# Fitting a nanobody to RNA 2',3'-cyclic phosphodiesterase

The surface this nanobody covers on RNA 2',3'-cyclic phosphodiesterase spans several strands, their neighboring loops and the edge of a helix. The strands mix arginines with hydrophobic side chains, one loop presents a tyrosine, and the helix contributes a lysine.

Target sequence: MSKRLFVSIDLDGLAEAIAAVQDRFEGASGLNVVDPEQAHVTLKFLGDTDPDRLPELTDELTVAVEESGVAPFEARFGGLGAFPSEEYITVVWVGVREGGAAMIDLHDAIEDRTVAMGFDPADHDFTPHVTVARMDHAGGKEQVQTVLREADPSVGPLDVTDVRLTESVLTDEGPEYSTLESFEL

Starting nanobody: EVQLVESGGGLVKPGGSLRLSCAASGFTVSDYIMAWFRQAPGKEREFVSAIFWGGSTNYADSVKGRFTISRDNAKNSLYLQMNSLRAEDTAVYYCARNKSPDGYEGYDIGLYWGQGTLVTVSS

This is the structural model for those sequences.
């Protein structure tokens, strides 16, 4: 069976801070917060992947991380945004204030190698971010817009020492993530 | 392979109506948030309307009351009924889908786009 995969930087130890950001949206109809223990920056979404490809993928990710030249770094997160826009909200995210250049270098190296393996290329410039909630319907749009405009939270610091290959299994209660491999910086 | 193919654009007089269609393949439309965007000459692409998994809809202020988004799950298609058209509605209209079926994995900030269909509102 295929595995649903992505490459991530996980926000280990920051769940309470993420939950505090999520609390600002309390009462917004149709907005569902993500599990704050599962907060992460997605470096590359791979999607449904044949398990037989995992050894090759692991080898390519090892090389990509080495070729990026990125050493362990500190990240800081802050500010709020919405994707695709404040007029059309599907997800709400916290931005990256420090460490974004390193994340972009990692993304670029991973992108190059995974696209060469036949994974779909990204269709936009990579913008590092942490998804904190998603919209099931637009009922709470105005309440979400108010928080986006008024709040300016800070989250972190995070010592980034690895990149992870993460499997997502969708359940009735949302996704459950597990780390398949870690790649030291 | 994900494909979105728009049709139904054309030339129409102010006050007229058009119905745009988007035929989807490679995925099931009801599993995603589907949207219409438009891009007028010299302007950035802007949101028009969206329909969520459960059928809830969202509209840009400029089109509320004039445009109606809908989908036909049996035909795997998305529609935009545009009434009371004005010159400022002139644009290429794009069908769009979010990248992740549920939006959970912190996916790349982006949308899948169709090729677009031109709507010209002119006397």
């Amino acid at each position: 069976m295929s595995k649903r995969l992505f490459v991530s930087i996980d926000l280990d130890g920051l769940a309470e801070a993420i939950a505090a950001v999520q609390d600002r949206f309390e009462g917004a109809s149709g907005l569902n917060v993500v599990d704050p223990e599962q907060a992460h920056v997605t470096l590359k979404f791979l999607g449904d992947t044949d398990p037989d490809r995992l050894p090759e993928l692991t080898d390519e990710l090892t090389v990509a991380v080495e070729e990026s030249g990125v050493a362990p770094f500190e990240a800081r997160f802050g500010g709020l945004g919405a994707f695709p826009s404040e007029e059309y909200i599907t997800v709400v995210w916290v931005g990256v204030r420090e460490g974004g250049a390193a994340m972009i270098d990692l993304h670029d190296a991973i992108e190059d190698r995974t696209v060469a393996m036949g994974f779909d290329p990204a269709d936009h410039d990579f913008t590092p971010h942490v998804t904190v909630a998603r919209m099931d319907h637009a009922g709470g749009k105005e309440q979400v817009q108010t928080v986006l405009r008024e709040a300016d939270p800070s989250v972190g610091p995070l010592d980034v020492t690895d990149v992870r290959l993460t499997e997502s299994v969708l359940t009735d209660e949302g996704p459950e993530y597990s780390t398949l491999e870690s790649f030291e910086l | 392979e994900v494909q979105l193919v728009e049709s139904g654009g054309g030339l129409v007089k102010p006050g007229g109506s058009l119905r745009l269609s988007c035929a989807a393949s490679g995925f099931t439309v009801s599993d995603y948030i589907m949207a219409w965007f438009r891009q007028a000459p010299g302007k950035e692409r802007e949101f028009v309307s969206a329909i969520f998994w459960g059928g809830s809809t969202n509209y840009a202020d400029s089109v509320k009351g004039r445009f109606t988004i809908s989908r036909d799950n049996a035909k795997n298609s998305l529609y935009l009924q545009m009434n009371s058209l004005r010159a400022e509605d002139t644009a290429v209209y794009y069908c769009a889908r979010n990248k992740s079926p549920d939006g959970y994995e912190g996916y790349d900030i982006g949308l899948y786009w169709g090729q677009g269909t031109l709507v010209t509102v002119s006397s």

Residues are numbered sequentially along each chain, without an antibody numbering scheme. All structures and binding outcomes here are computed, not measured. Each candidate adds substitutions to the binder, starting from the best design so far.

## CDR2 and CDR3 across the loops and strands

Candidate 1 combines N58D and I109P. In CDR2, Asn58 hydrogen-bonds to target Lys141 and the backbone of Glu87, while CDR3's Ile109 rests on target Phe83 and His129. The calculation favors the pair, and both carry forward. Asp58 forms a salt bridge with Lys141, and Pro109 meets target Phe83 and His124. Charge pairing plausibly helps, though the proline may contribute too.

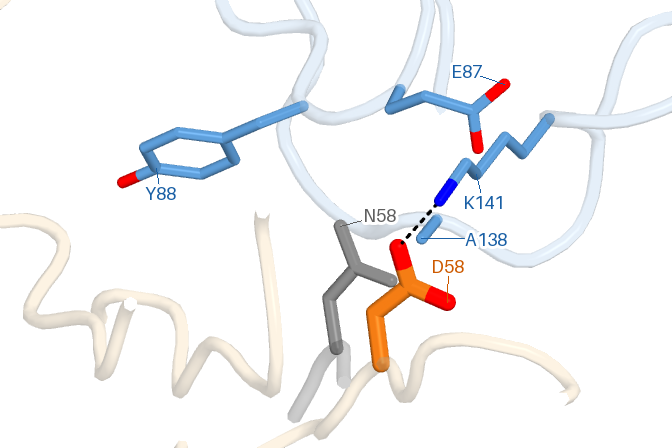
N58D near target Glu87, Ala138 and Lys141, with the old side chain gray, the new one orange and target residues blue. Throughout, dashed lines are the polar contacts of just the one model drawn; the text follows the consensus of the predictions, so the two can differ.

Candidate 2 brings A35V, F52H, W53Y and G106Q. Ala35 touches target Tyr88, Phe52 and Trp53 cover the target loop around Asp136, and Gly106 grazes target Thr42 and Phe45. The set is strongly disfavored. No reliable bound structure emerges, so contacts cannot identify the cause.

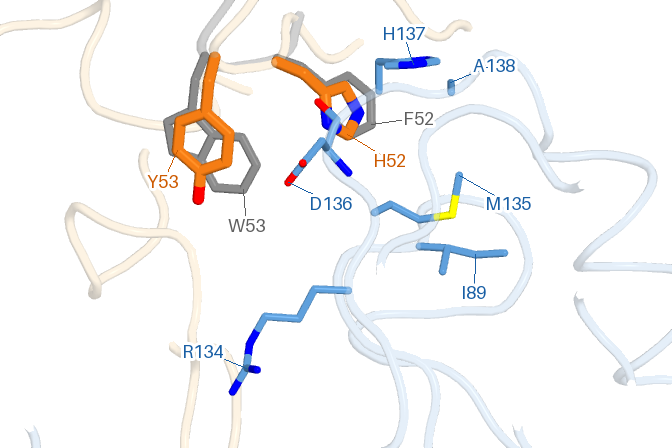
F52H and W53Y beside the target stretch from Arg134 to Ala138.

Candidate 3 makes G103I, E105R and Y112V. Gly103 brushes target Val91 and Thr131, Glu105 pairs with target Arg4 amid several other contacts, and Tyr112 has no steady partner. The calculation is essentially indifferent, and nothing is kept. Ile103 reaches target Leu170 and Pro175, perhaps offsetting the lost salt bridge.

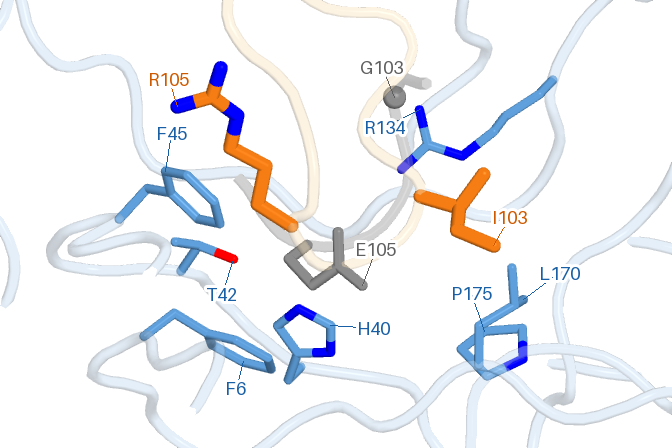
E105R and G103I with target Phe45, Arg134, Leu170 and Pro175.

Candidate 4 introduces S56P, T57P and G106D. Ser56 skims target Asp136 and His137, Thr57 makes no lasting contact, and Gly106 sits loosely by target Thr42 and Phe45. Favored by the calculation, this becomes the best design so far. Pro56 shares a backbone hydrogen bond with target Ala138. Asp106 hydrogen-bonds to target Thr131 and forms a salt bridge with Arg134, suggesting that an acid suits these arginine-bearing strands.

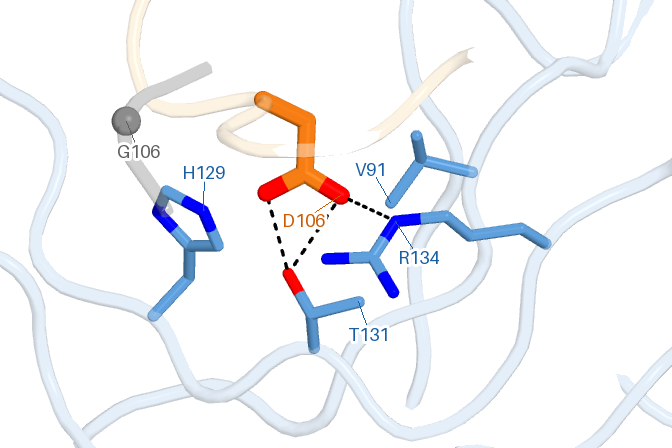
G106D near target Val91, Thr131 and Arg134, with the old binder laid onto the new pose.

## Around the target's Tyr88 and Arg134

Candidate 5 pairs A50R with G55S. Ala50 lies against target Tyr88, and Gly55 just reaches target His137. The calculation strongly disfavors the result. Arg50 adds a hydrogen bond to the backbone of target Ile89, but binder Ile33 loses target Tyr88 and Thr90. A long side chain may crowd the tyrosine's niche.

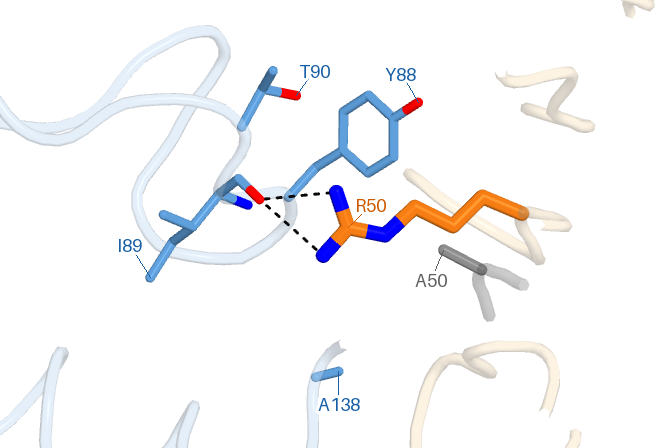
A50R among target Tyr88, Ile89 and Thr90.

Candidate 6 carries I33D, D106F and L111F. Ile33 contacts target Tyr88 and Thr90, Asp106 pairs with target Arg134, and Leu111 grazes target Pro84. This combination is heavily disfavored. Both phenylalanines find packing partners, but the salt bridge disappears and Asp33 hardly reaches Tyr88. Either loss could outweigh the added aromatic contact.

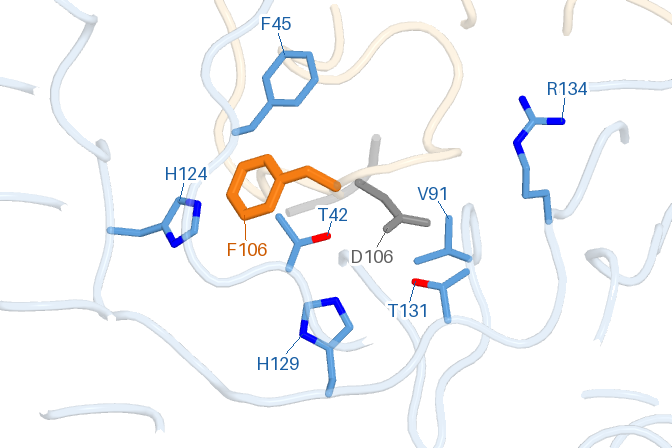
D106F with target Thr42, Phe45, Thr131 and Arg134.

Candidate 7 combines F52E, D58S, S100R and Y107F. Phe52 covers target Met135 through His137, Asp58 pairs with target Lys141, Ser100 lacks a stable partner, and Tyr107 leans on target Thr42 and Phe45. It is disfavored by a wide margin, with no dependable placement on the target. Removing both aromatic packing and a salt bridge from CDR2 is one possible cause.

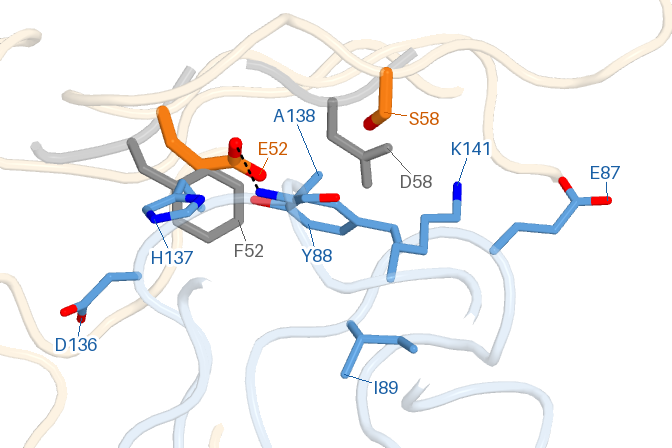
F52E and D58S near target Asp136, His137 and Lys141.

Candidate 8 makes G54S, N98L and D106N. Gly54 brushes target Asp136 and His137, Asn98 hydrogen-bonds to target Tyr88, and Asp106 engages target Thr131 and Arg134. The calculation disfavors it. Leu98 trades the hydrogen bond for packing, and Asn106 sits against target Phe45. Asparagine resembles aspartate in shape but cannot form a salt bridge, so the missing charge may matter.

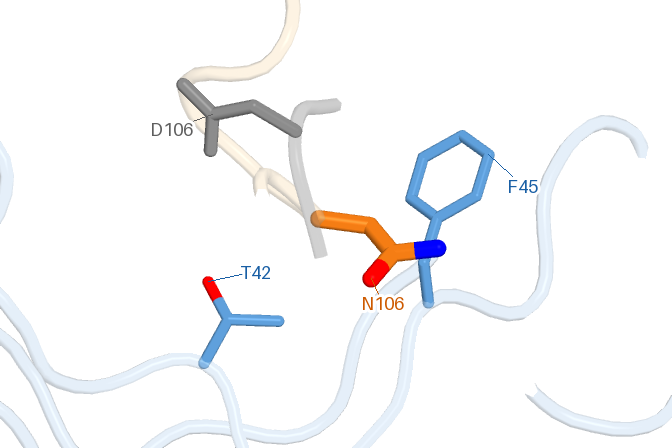
D106N beside target Thr42 and Phe45, with the old binder laid onto the new pose.

## CDR3 from the target's His124 to Arg4

Candidate 9 joins W53N and D108T. Trp53 rests on target Asp136, while Asp108 hydrogen-bonds to target His124 near the like-charged Asp123. The pair is strongly disfavored. Both new side chains make only glancing contact, so lost packing and hydrogen bonding probably outweigh any relief from repulsion.

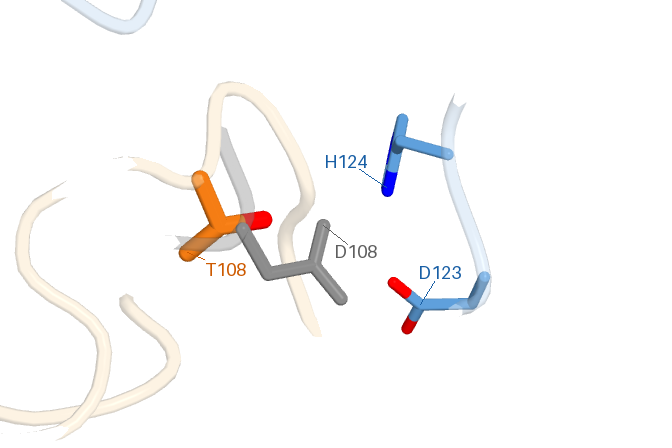
D108T next to target Asp123 and His124.

Candidate 10 tries Y104R and D108P. Tyr104 lies against target Arg134, Leu170 and Pro175, and Asp108 against target His124. The computed outcome is about level, and neither is retained. Arg104 keeps the Leu170 contact, while Pro108 has no steady partner. Asp108 thus looks dispensable, which tentatively points to W53N as the previous candidate's problem.

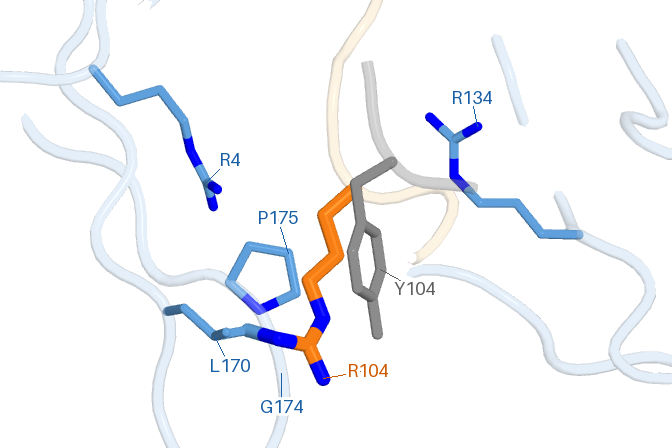
Y104R with target Arg4, Arg134, Leu170 and Pro175.

Candidate 11 introduces I33H, A35F and Y107W. Ile33 and Ala35 both touch target Tyr88, and Tyr107 meets target Thr42 and Phe45. The calculation heavily disfavors the trio and finds no convincing complex. The bulkier rings may not fit, though there are no contacts to confirm this.

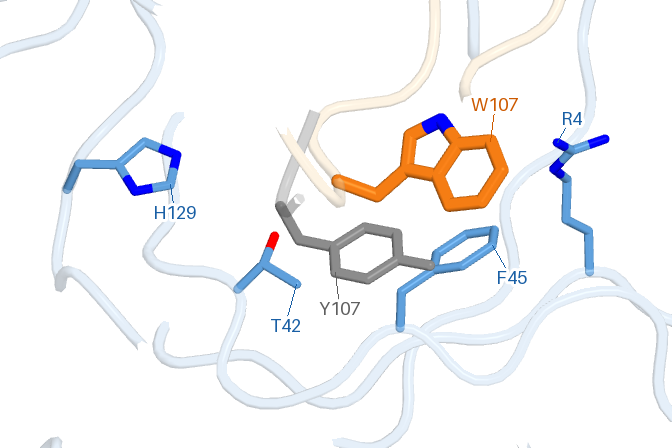
Y107W near target Thr42, Phe45 and His129.

Candidate 12 carries G55A, E105M, D108E and L111W. Gly55 and Leu111 skim target His137 and Pro84, respectively. Glu105 lies on target Arg4 and Phe45, and Asp108 bonds to target His124. The set is sharply disfavored, and its placement is too uncertain to explain why.

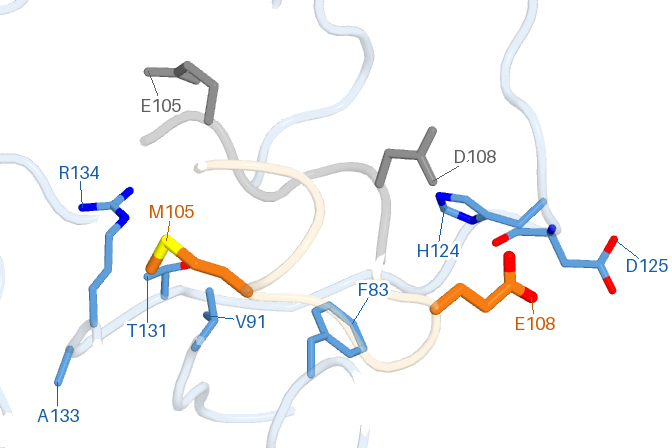
E105M and D108E near target His124, Thr131 and Arg134, with the variant laid onto the earlier design's pose.

Candidate 13 makes V29F, N98E, D102R and E105H. Val29 has no steady contact, Asn98 bonds to target Tyr88, Asp102 grazes target Arg4 and Leu170, and Glu105 touches target Arg4 and Phe45. The calculation favors this set, and all four carry forward.

Glu98 keeps the Tyr88 bond and adds target Thr90, while His105 reaches target Val34 and Pro175. Phe29 and Arg102 make little or no contact. Binder Ser100 and Pro101 now bond through their backbones to target Arg134, and binder Asp106 pairs with target Arg4. The gain may come from CDR3 settling differently as a whole.

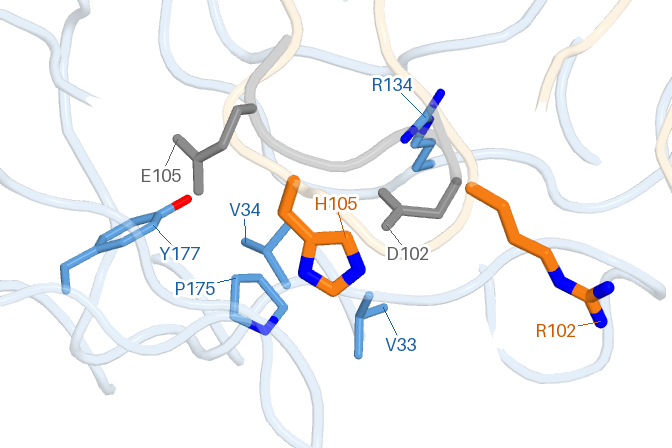
E105H and D102R with target Val34, Arg134 and Pro175, the old binder laid onto the new pose.

## CDR2 beside the target's Ala138 and Lys141

Candidate 14 combines D58P, Y59R, G103N and D106S. Asp58 and Asp106 pair with target Lys141 and Arg4, respectively. Tyr59 brushes that lysine, and Gly103 skims target Arg134, Leu170 and Pro175. This candidate is disfavored by the calculation. Pro58 still touches target Ala138 and Ser106 bonds to target His40, but both salt bridges vanish, the likeliest cost.

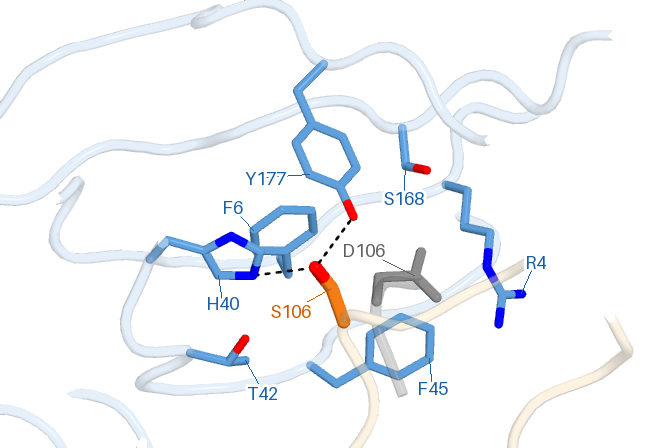
D106S among target Arg4, Phe6, His40 and Ser168.

Candidate 15 restores two starting residues through P56S and P57T. Pro56 contacts target His137, Ala138 and Gly139, while Pro57 only grazes Ala138. The calculation shows no clear preference, so the prolines stay. Ser56 also bonds to the Ala138 backbone. This hints that G106D drives candidate 4's gain, although the surrounding design has since changed.

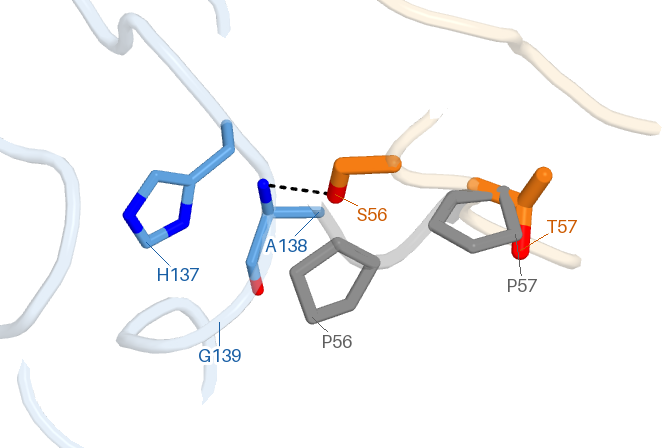
P56S and P57T beside target His137, Ala138 and Gly139.

## The whole interface

Candidate 13 is the best overall, strongly favored over the start and with a confidently predicted interface. It carries V29F, S56P, T57P, N58D, N98E, D102R, E105H, G106D and I109P.

Final nanobody: EVQLVESGGGLVKPGGSLRLSCAASGFTFSDYIMAWFRQAPGKEREFVSAIFWGGPPDYADSVKGRFTISRDNAKNSLYLQMNSLRAEDTAVYYCAREKSPRGYHDYDPGLYWGQGTLVTVSS

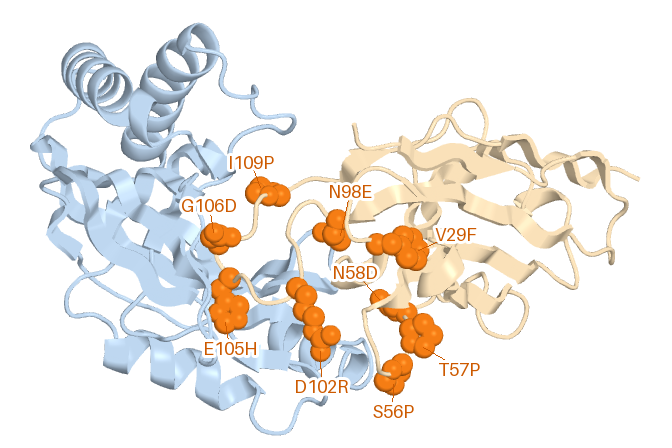
The final complex, with the target pale blue, the binder pale orange and side chains that differ from the start as orange spheres.

Because substitutions always arrive in groups, single-position lessons remain inferences. The predictions favor aspartates at binder positions 58 and 106, facing target Lys141 and a strand arginine. They also favor a snug niche for target Tyr88, built from the binder's small Ala35 and Ala50, aromatic Phe37 and Phe47, and a hydrogen-bonding residue at 98, with Ile33 alongside. Binder Phe52 and Trp53 supply broad aromatic cover for the target's Asp136 loop.

Binder positions 56, 57, 104 and 108 appear more forgiving. For predicted binding, avoid adding bulk at 35 or 50, shrinking the CDR2 aromatics, or neutralizing the aspartates at 58 and 106.